# Refining a minibinder against arsenate reductase

The target is arsenate reductase (glutaredoxin) from Nitrospirales, possibly a single domain of the protein, and the binder is a helical miniprotein of 84 residues.

Target sequence: MADILIYHKPTCSTCRQVIKLVEESGQPFTTINYYEKTFSKSTLKGLLKKAGIKSSEIIRKKEEIYKKLNLQDSEFTDDELLDILIKHPDLIQRPLVQKGDQVILARPPETVSKILN

Starting design: SERQRWAWKIFYNMMQDFAESNGLTEYLEEYVEEDENYEPTEEELEEIREMMEEVDDFEDHPEKDPKAMLRMMINLYERLRRRR

Predicted structure:
């Protein structure tokens, strides 16, 4: 039986709401603070592949680091963006929720229902 | 729909969590009582989602006034439910 994994940032209200919804479902789960247990490239790549989303679709564009690196004016491959994301956790949109082979970006929080079925 | 009602409940829960985290629980309770049966329209859901992103931006910029942020959430909540 696959536990639900919630990759989160503790100070994020969206993350806390998603965790609450998963907890209320009664399904076993584990939270992973990706500022403490940082993503490896292989882990994040695998999550995004299972979610069917590109690295460009998980970048937080309002962050100061996004502007500092000129990501809006640059053309990066998906792989290059992935390297940037693992180095700069502030750029990673959260939470990512995994149950077995299913991964979603649970934003807004109610979308987590897609995995809790 | 059940999803729309669930989104409304989640928004209230977010306000409650925010208020508790910032020592503003009494302020929230003074202005808002939970309306468990309200069902937002799709347009109203978009307004709620935009507010949730404003909260996310607030949390990344802790120099901002939490009471002002909570007031914005309360104003949206009360405006939407009173339209009906």
């Amino acid at each position: 039986m696959a536990d639900i994994l919630i990759y989160h940032k503790p100070t994020c209200s969206t993350c806390r709401q998603v965790i609450k919804l998963v907890e209320e479902s009664g399904q076993p789960f584990t939270t992973i603070n990706y500022y403490e247990k940082t993503f490896s490239k292989s882990t994040l790549k695998g999550l995004l592949k299972k979610a069917g989303i590109k690295s460009s679709e998980i970048i937080r564009k309002k962050e100061e680091i996004y502007k500092k690196l000129n990501l809006q004016d640059s053309e990066f491959t998906d792989d290059e963006l992935l390297d940037i994301l693992i180095k700069h956790p502030d750029l990673i949109q959260r939470p990512l929720v995994q149950k077995g082979d299913q991964v979603i970006l649970a934003r807004p929080p109610e979308t987590v229902s897609k995995i809790l079925n | 729909s059940e999803r729309q009602r669930w989104a409304w409940k989640i928004f209230y829960n977010m306000m409650q969590d925010f208020a508790e985290s910032n020592g503003l629980t009494e302020y929230l309770e003074e202005y808002v009582e939970e309306d468990e049966n309200y069902e937002p329209t799709e347009e109203e859901l978009e307004e709620i989602r935009e507010m949730m992103e404003e909260v996310d931006d607030f949390e990344d910029h802790p120099e901002k006034d939490p009471k002002a942020m909570l007031r914005m959430m309360i104003n949206l909540y009360e405006r939407l439910r009173r339209r009906r």

The starting design meets the target with its first and third helices. On helix 1, Trp6, Ala7, Ile10 and Met14 cover a surface formed by target Ser13, Gln17, Leu21, Pro109, Glu110 and Ser113, while binder Asp17 pairs with target Arg16. On helix 3, Arg49 and Met52 rest on target Pro108 and Pro109. Binder Glu53, Asp56, Asp57, Glu59 and Asp60 then face a basic region comprising target Lys9, Arg16, Arg60, Lys62, Arg94 and Arg107.

Every structure here is computed, and every verdict on binding comes from a prediction of the interface, not a measurement. Each candidate is made from, and compared with, the best design so far, called the template. Changes are always in the binder.

## 1. E29R and E53A

Binder Glu29, on helix 2, has no lasting contact with the target, whereas Glu53 forms a salt bridge with target Arg107. With both replaced, predicted affinity is much lower. Neither new residue holds on to the target. The lost bridge is the likelier cause, although this pair cannot separate the two changes.

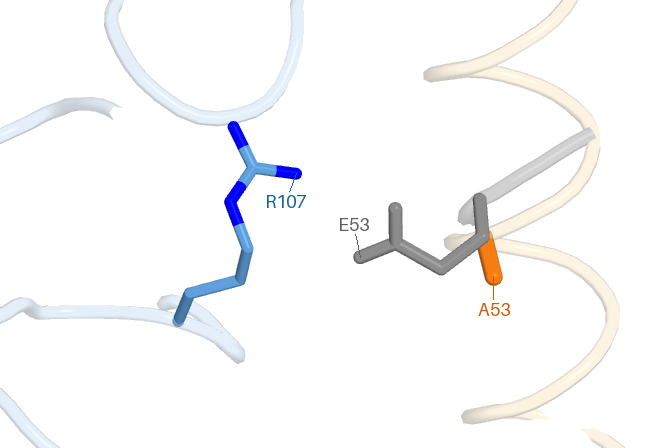
The E53A change near target Arg107, with the old side chain in gray, the new one in orange and the target in blue. In every panel, a dashed line is a polar contact in that particular model; the description keeps to bonds found in a majority of the models.

## 2. R3E and I10M

Binder Arg3 lies near the similarly charged target Lys114, and Ile10 nestles among target Gln17, Leu21, Pro109 and Glu110. The combination is predicted to impair binding severely. The complex is too uncertain for new contacts to be read. Methionine's longer chain may fit poorly, or Glu3 may repel target Glu110.

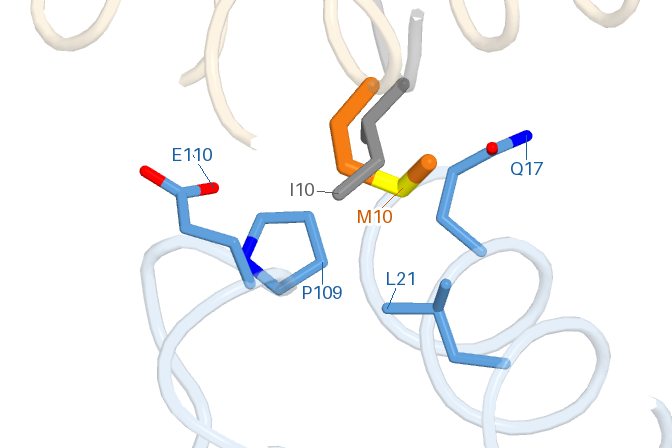
I10M with target Gln17, Leu21, Pro109 and Glu110.

## 3. D56S

Binder Asp56 forms salt bridges with target Arg60, Arg94 and Arg107. Serine here gives a lower predicted affinity. It keeps only a hydrogen bond to Arg107, while binder Asp57 settles against target Lys62. A neutral hydroxyl probably cannot offset clustered arginines as a carboxylate does.

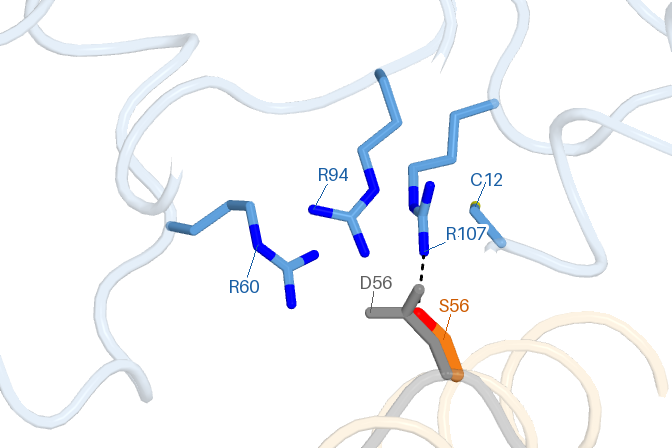
D56S among target Arg60, Arg94 and Arg107.

## 4. N13S

Binder Asn13, on helix 1, only grazes target Gln17 and Lys20. Replacing it leaves predicted affinity essentially unchanged, so the starting design remains the template. Serine hydrogen-bonds to both residues, but exposed hydrogen bonds may gain little over those the same groups make with water.

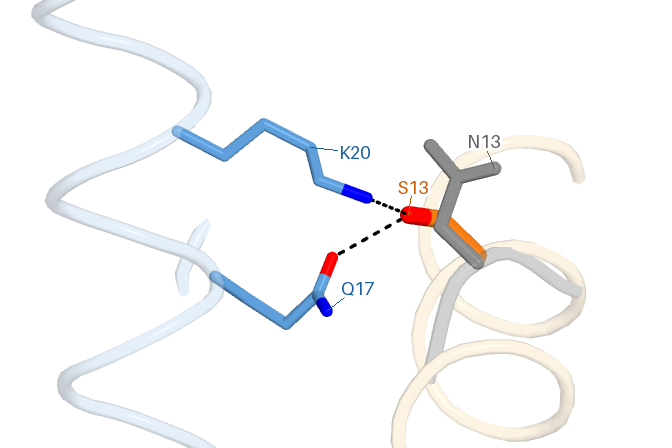
N13S beside target Gln17 and Lys20.

## 5. E59Y

Binder Glu59 lies against target Cys12 and Ser13, hydrogen-bonds to that serine's backbone and side chain, and pairs with target Arg16. Predicted affinity falls sharply with tyrosine. The ring merely brushes target Thr11, Ser13 and Arg16. Binder Asp56 gains backbone hydrogen bonds to target Ser13 and Thr14 but loses target Arg60, and binder Asp60 loses target Arg94. A bulky, uncharged ring seems to unsettle the surrounding polar network.

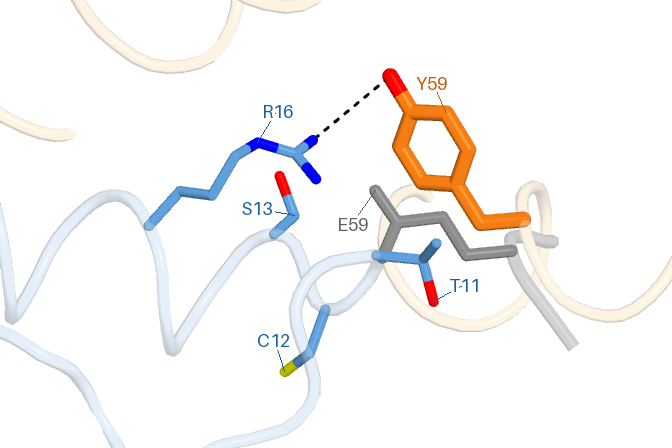
E59Y with target Thr11, Cys12, Ser13 and Arg16.

## 6. W6L

Binder Trp6 spreads across target Leu21, Glu110 and Ser113. Leucine is predicted to improve binding, and this candidate becomes the template. Leu6 touches only Glu110, so the contacts do not explain the gain. Perhaps removing the large ring lets helix 1 sit more comfortably.

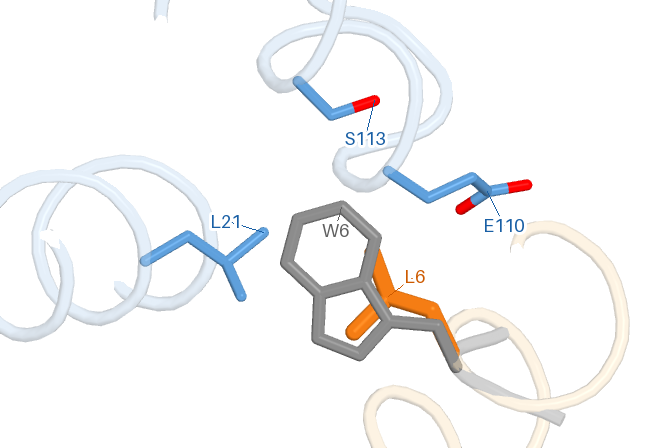
W6L near target Leu21, Glu110 and Ser113.

## 7. E53A

Binder Glu53, the partner of target Arg107, is now changed alone on the Leu6 template. Predicted affinity is far lower. Alanine makes no lasting contact, which suggests that the salt bridge matters and that its loss could account for candidate 1.

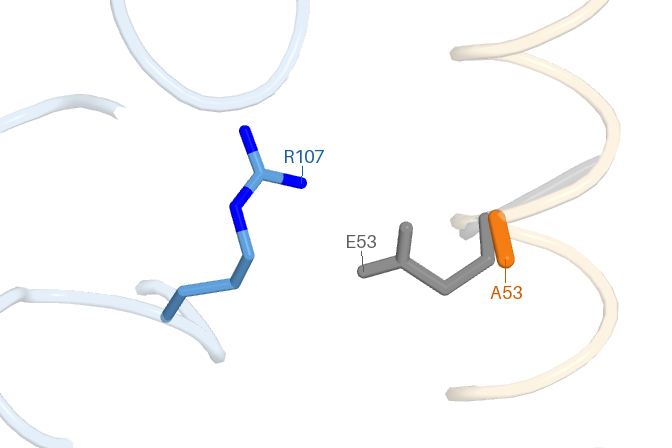
E53A opposite target Arg107.

## 8. L6W and P40L

Binder Leu6, resting on target Glu110, returns to tryptophan, and Pro40, in a loop clear of the target, becomes leucine. The result is a large drop in predicted affinity. Trp6 regains target Leu21 and Ser113, binder Arg3 again approaches target Lys114, and Leu40 stays out of contact. Undoing W6L plausibly explains some of the loss; removing a loop-stiffening proline may add to it.

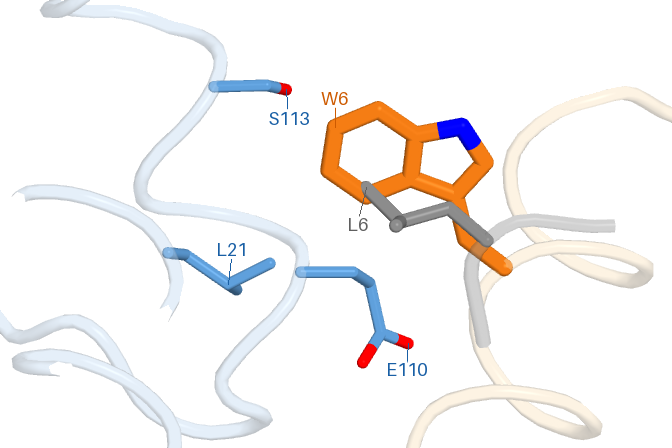
L6W with target Leu21, Glu110 and Ser113.

## 9. R49L and E59Q

In the template, binder Arg49 leans on target Pro108, and Glu59 engages target Cys12, Ser13 and Arg16. Together the changes are predicted to impair binding. Leu49 retains Pro108. Gln59 still touches Cys12 and hydrogen-bonds to Ser13, adding a bond to the target's Thr11 backbone, but lacks the Arg16 bridge. Meanwhile binder Arg3 pairs with target Glu110 as Ala7 leaves it. The missing charge at 59 is a plausible cause, though neither change is isolated.

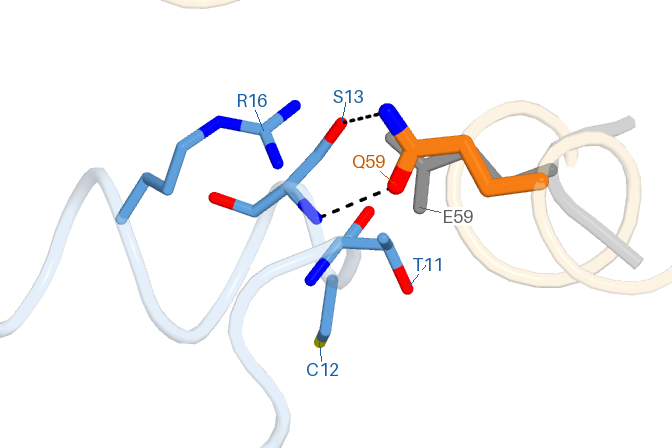
E59Q beside target Thr11, Cys12, Ser13 and Arg16.

## 10. D17K

Binder Asp17 ties helix 1 to target Arg16 through a salt bridge. Reversing its charge makes predicted affinity much lower. Lysine only skims target Gln17, and binder Met14 loses its packing against that glutamine. The lost attraction probably hurts, possibly compounded by repulsion from Arg16.

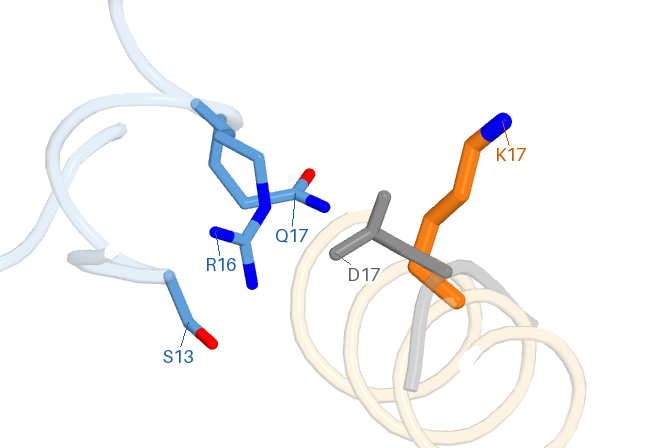
D17K near target Ser13, Arg16 and Gln17.

## 11. M14A and D57N

Binder Met14 covers target Ser13 and Gln17, while Asp57 pairs with target Lys62. This candidate is predicted to bind far more weakly. Both replacements make only glancing contact. Binder Asp56 trades target Arg60 and Arg94 for hydrogen bonds to target Ser13 and Thr14, and binder Glu59 leaves target Cys12. Lost packing, lost charge or both could be responsible.

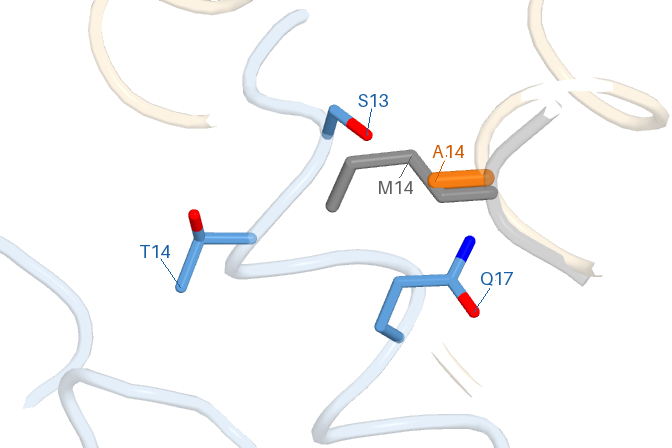
M14A with target Ser13, Thr14 and Gln17.

## 12. N22H

Binder Asn22 belongs to helix 1 but has no regular partner on the target. Predicted affinity stays about level with histidine, and the template is retained. His22 makes no lasting contact either, which probably explains the tolerance.

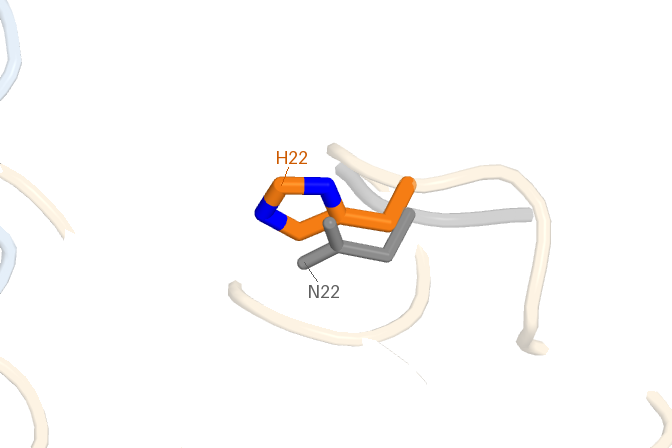
N22H, with no target residue close enough to be drawn.

## 13. L6R and E59H

These changes replace binder Leu6, against target Glu110, and Glu59, against target Cys12, Ser13 and Arg16. Predicted binding suffers badly. Arg6 lies on target Leu21 without pairing with Glu110, which binder Ala7 also leaves. His59 offers only a hydrogen bond to Arg16, and target Arg60 switches from binder Asp60 to Asp57. Losing the carboxylate at 59 may again be costly, but Arg6 could share the blame.

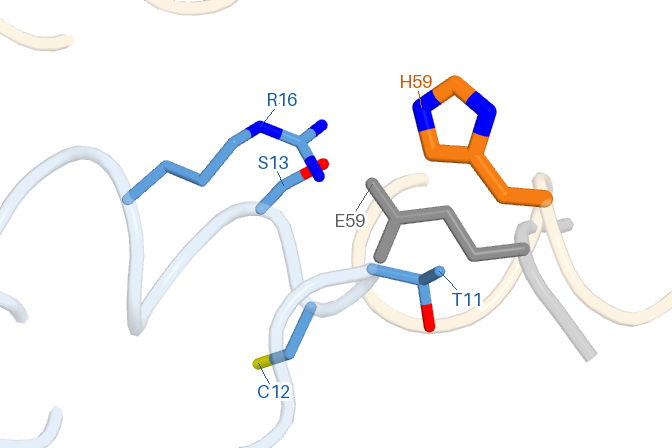
E59H with target Thr11, Cys12, Ser13 and Arg16.

## 14. L6I and N13Y

Binder Leu6 touches target Glu110, and binder Asn13 sits at the edge of target Gln17 and Lys20. With isoleucine and tyrosine, predicted affinity is much lower. Ile6 keeps Glu110 and Tyr13 lies against Lys20, yet binder Glu59 loses its hold on target Cys12 and Ser13. One of the new shapes may shift the binder enough to disturb helix 3.

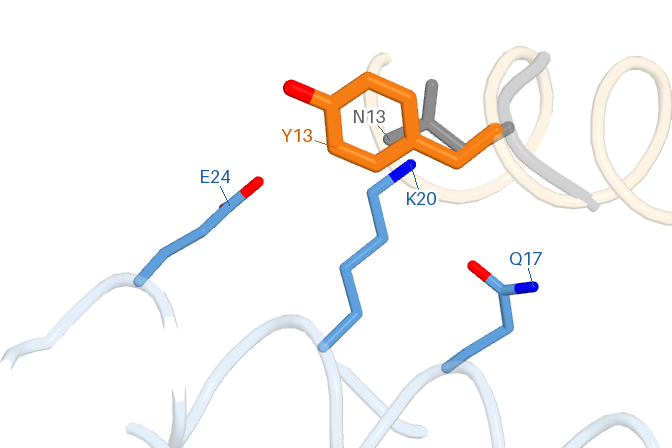
N13Y near target Gln17, Lys20 and Glu24.

## 15. R3Q and D57G

In the template, binder Arg3 hardly reaches target Glu110, while Asp57 bridges to target Lys62. The pair lowers predicted affinity. Gln3 packs against Glu110 and hydrogen-bonds to its backbone and to target Ser113. Gly57, however, forfeits the bridge, and binder Glu59 slips from target Cys12 and Ser13 to Thr11. Losses on helix 3, which glycine may also loosen, appear to outweigh the new bonds.

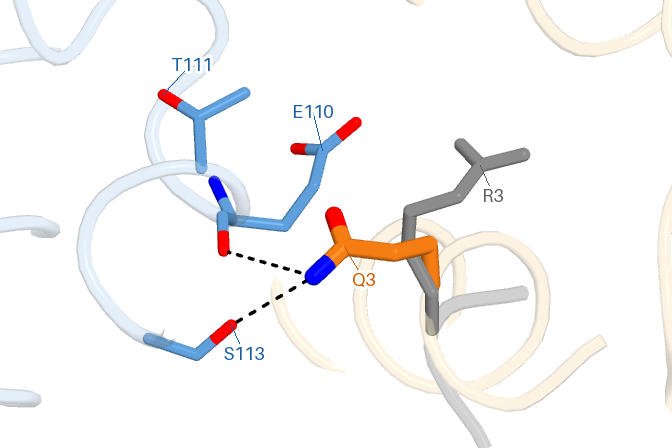
R3Q beside target Glu110, Thr111 and Ser113.

## 16. D17N

Binder Asp17, paired with target Arg16, becomes a neutral residue of nearly the same shape. This is predicted to impair binding greatly. Asn17 just brushes target Gln17, and binder Ile10 loses target Leu21. Since asparagine and lysine both fare poorly, the negative charge itself seems to be what counts.

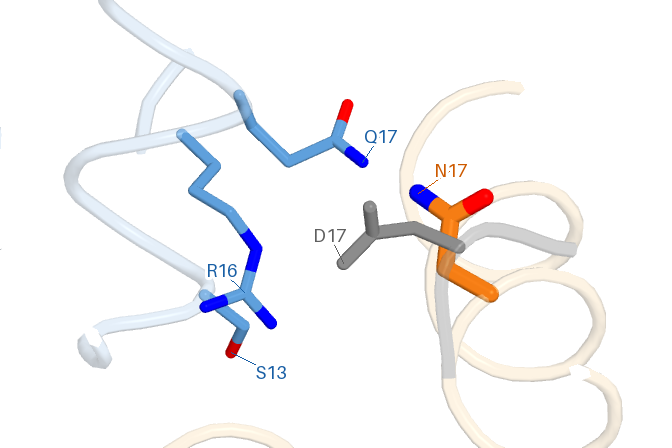
D17N with target Ser13, Arg16 and Gln17.

## 17. E53L and E59N

Binder Glu53 pairs with target Arg107, and Glu59 with target Arg16 alongside its bonds to target Ser13. Predicted affinity is far lower without them. No reliable binding arrangement emerges, so new contacts cannot be described. The loss is consistent with the earlier single changes at both positions.

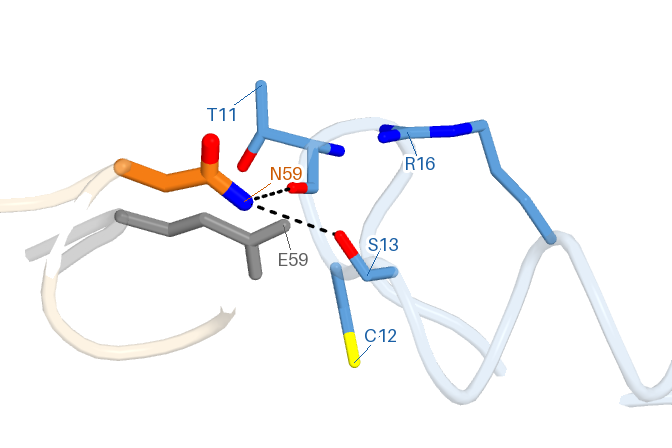
E59N near target Thr11, Cys12, Ser13 and Arg16.

## 18. I10V and N13S

Binder Ile10 sits among target Gln17, Leu21, Pro109 and Glu110, and binder Asn13 lightly touches target Gln17 and Lys20. Predicted affinity is much higher, making this the new template. Val10 keeps Gln17, Leu21 and Pro109 but releases Glu110, while binder Ser13 hydrogen-bonds to target Gln17. The smaller side chains may let helix 1 seat better. N13S alone made little difference on the earlier template, but I10V is never tested alone, so the gain belongs to the pair.

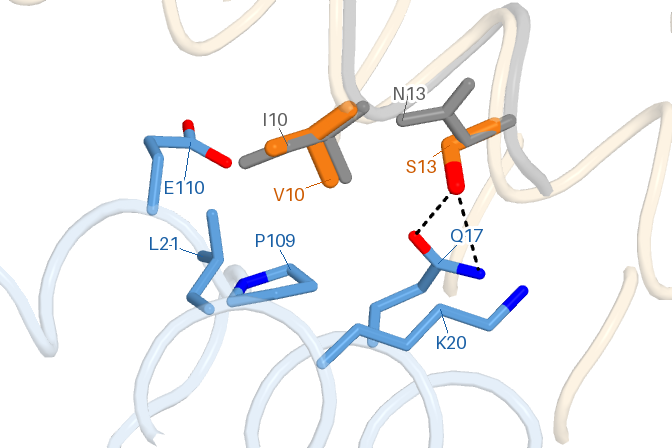
I10V and N13S with target Gln17, Lys20, Leu21, Pro109 and Glu110.

## What this target wants

The best design is candidate 18, carrying W6L, I10V and N13S. Its modelled interface is confident, and its predicted affinity is far higher than that of the starting design.

Final sequence: SERQRLAWKVFYSMMQDFAESNGLTEYLEEYVEEDENYEPTEEELEEIREMMEEVDDFEDHPEKDPKAMLRMMINLYERLRRRR

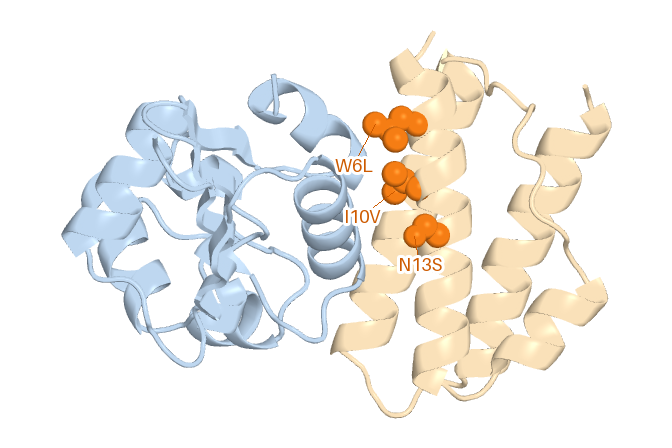
The whole final complex, with the target in pale blue, the binder in pale orange and the changed side chains as orange spheres.

The predictions favor acidic binder residues facing the target's basic region. Single changes support Asp17 opposite target Arg16, Glu53 opposite Arg107, Asp56 among Arg60, Arg94 and Arg107, and Glu59 at Ser13 and Arg16. Binder Asp57 and Asp60 extend this network, though the former is changed only in pairs and the latter never.

On helix 1, the predictions favor modest side chains: leucine at 6 against target Glu110, and valine at 10 over target Leu21 and Pro109 together with serine at 13 beside target Gln17. Binder Met14, Arg49 and Met52 supply further packing, without an individual test.

The things to avoid, by these predictions, are neutralizing or reversing the interface acids and placing tryptophan at 6. Larger residues at 10 and 13 are also suspect, though tried only in pairs. Extra contacts alone are a poor guide when the charged network loses its partners.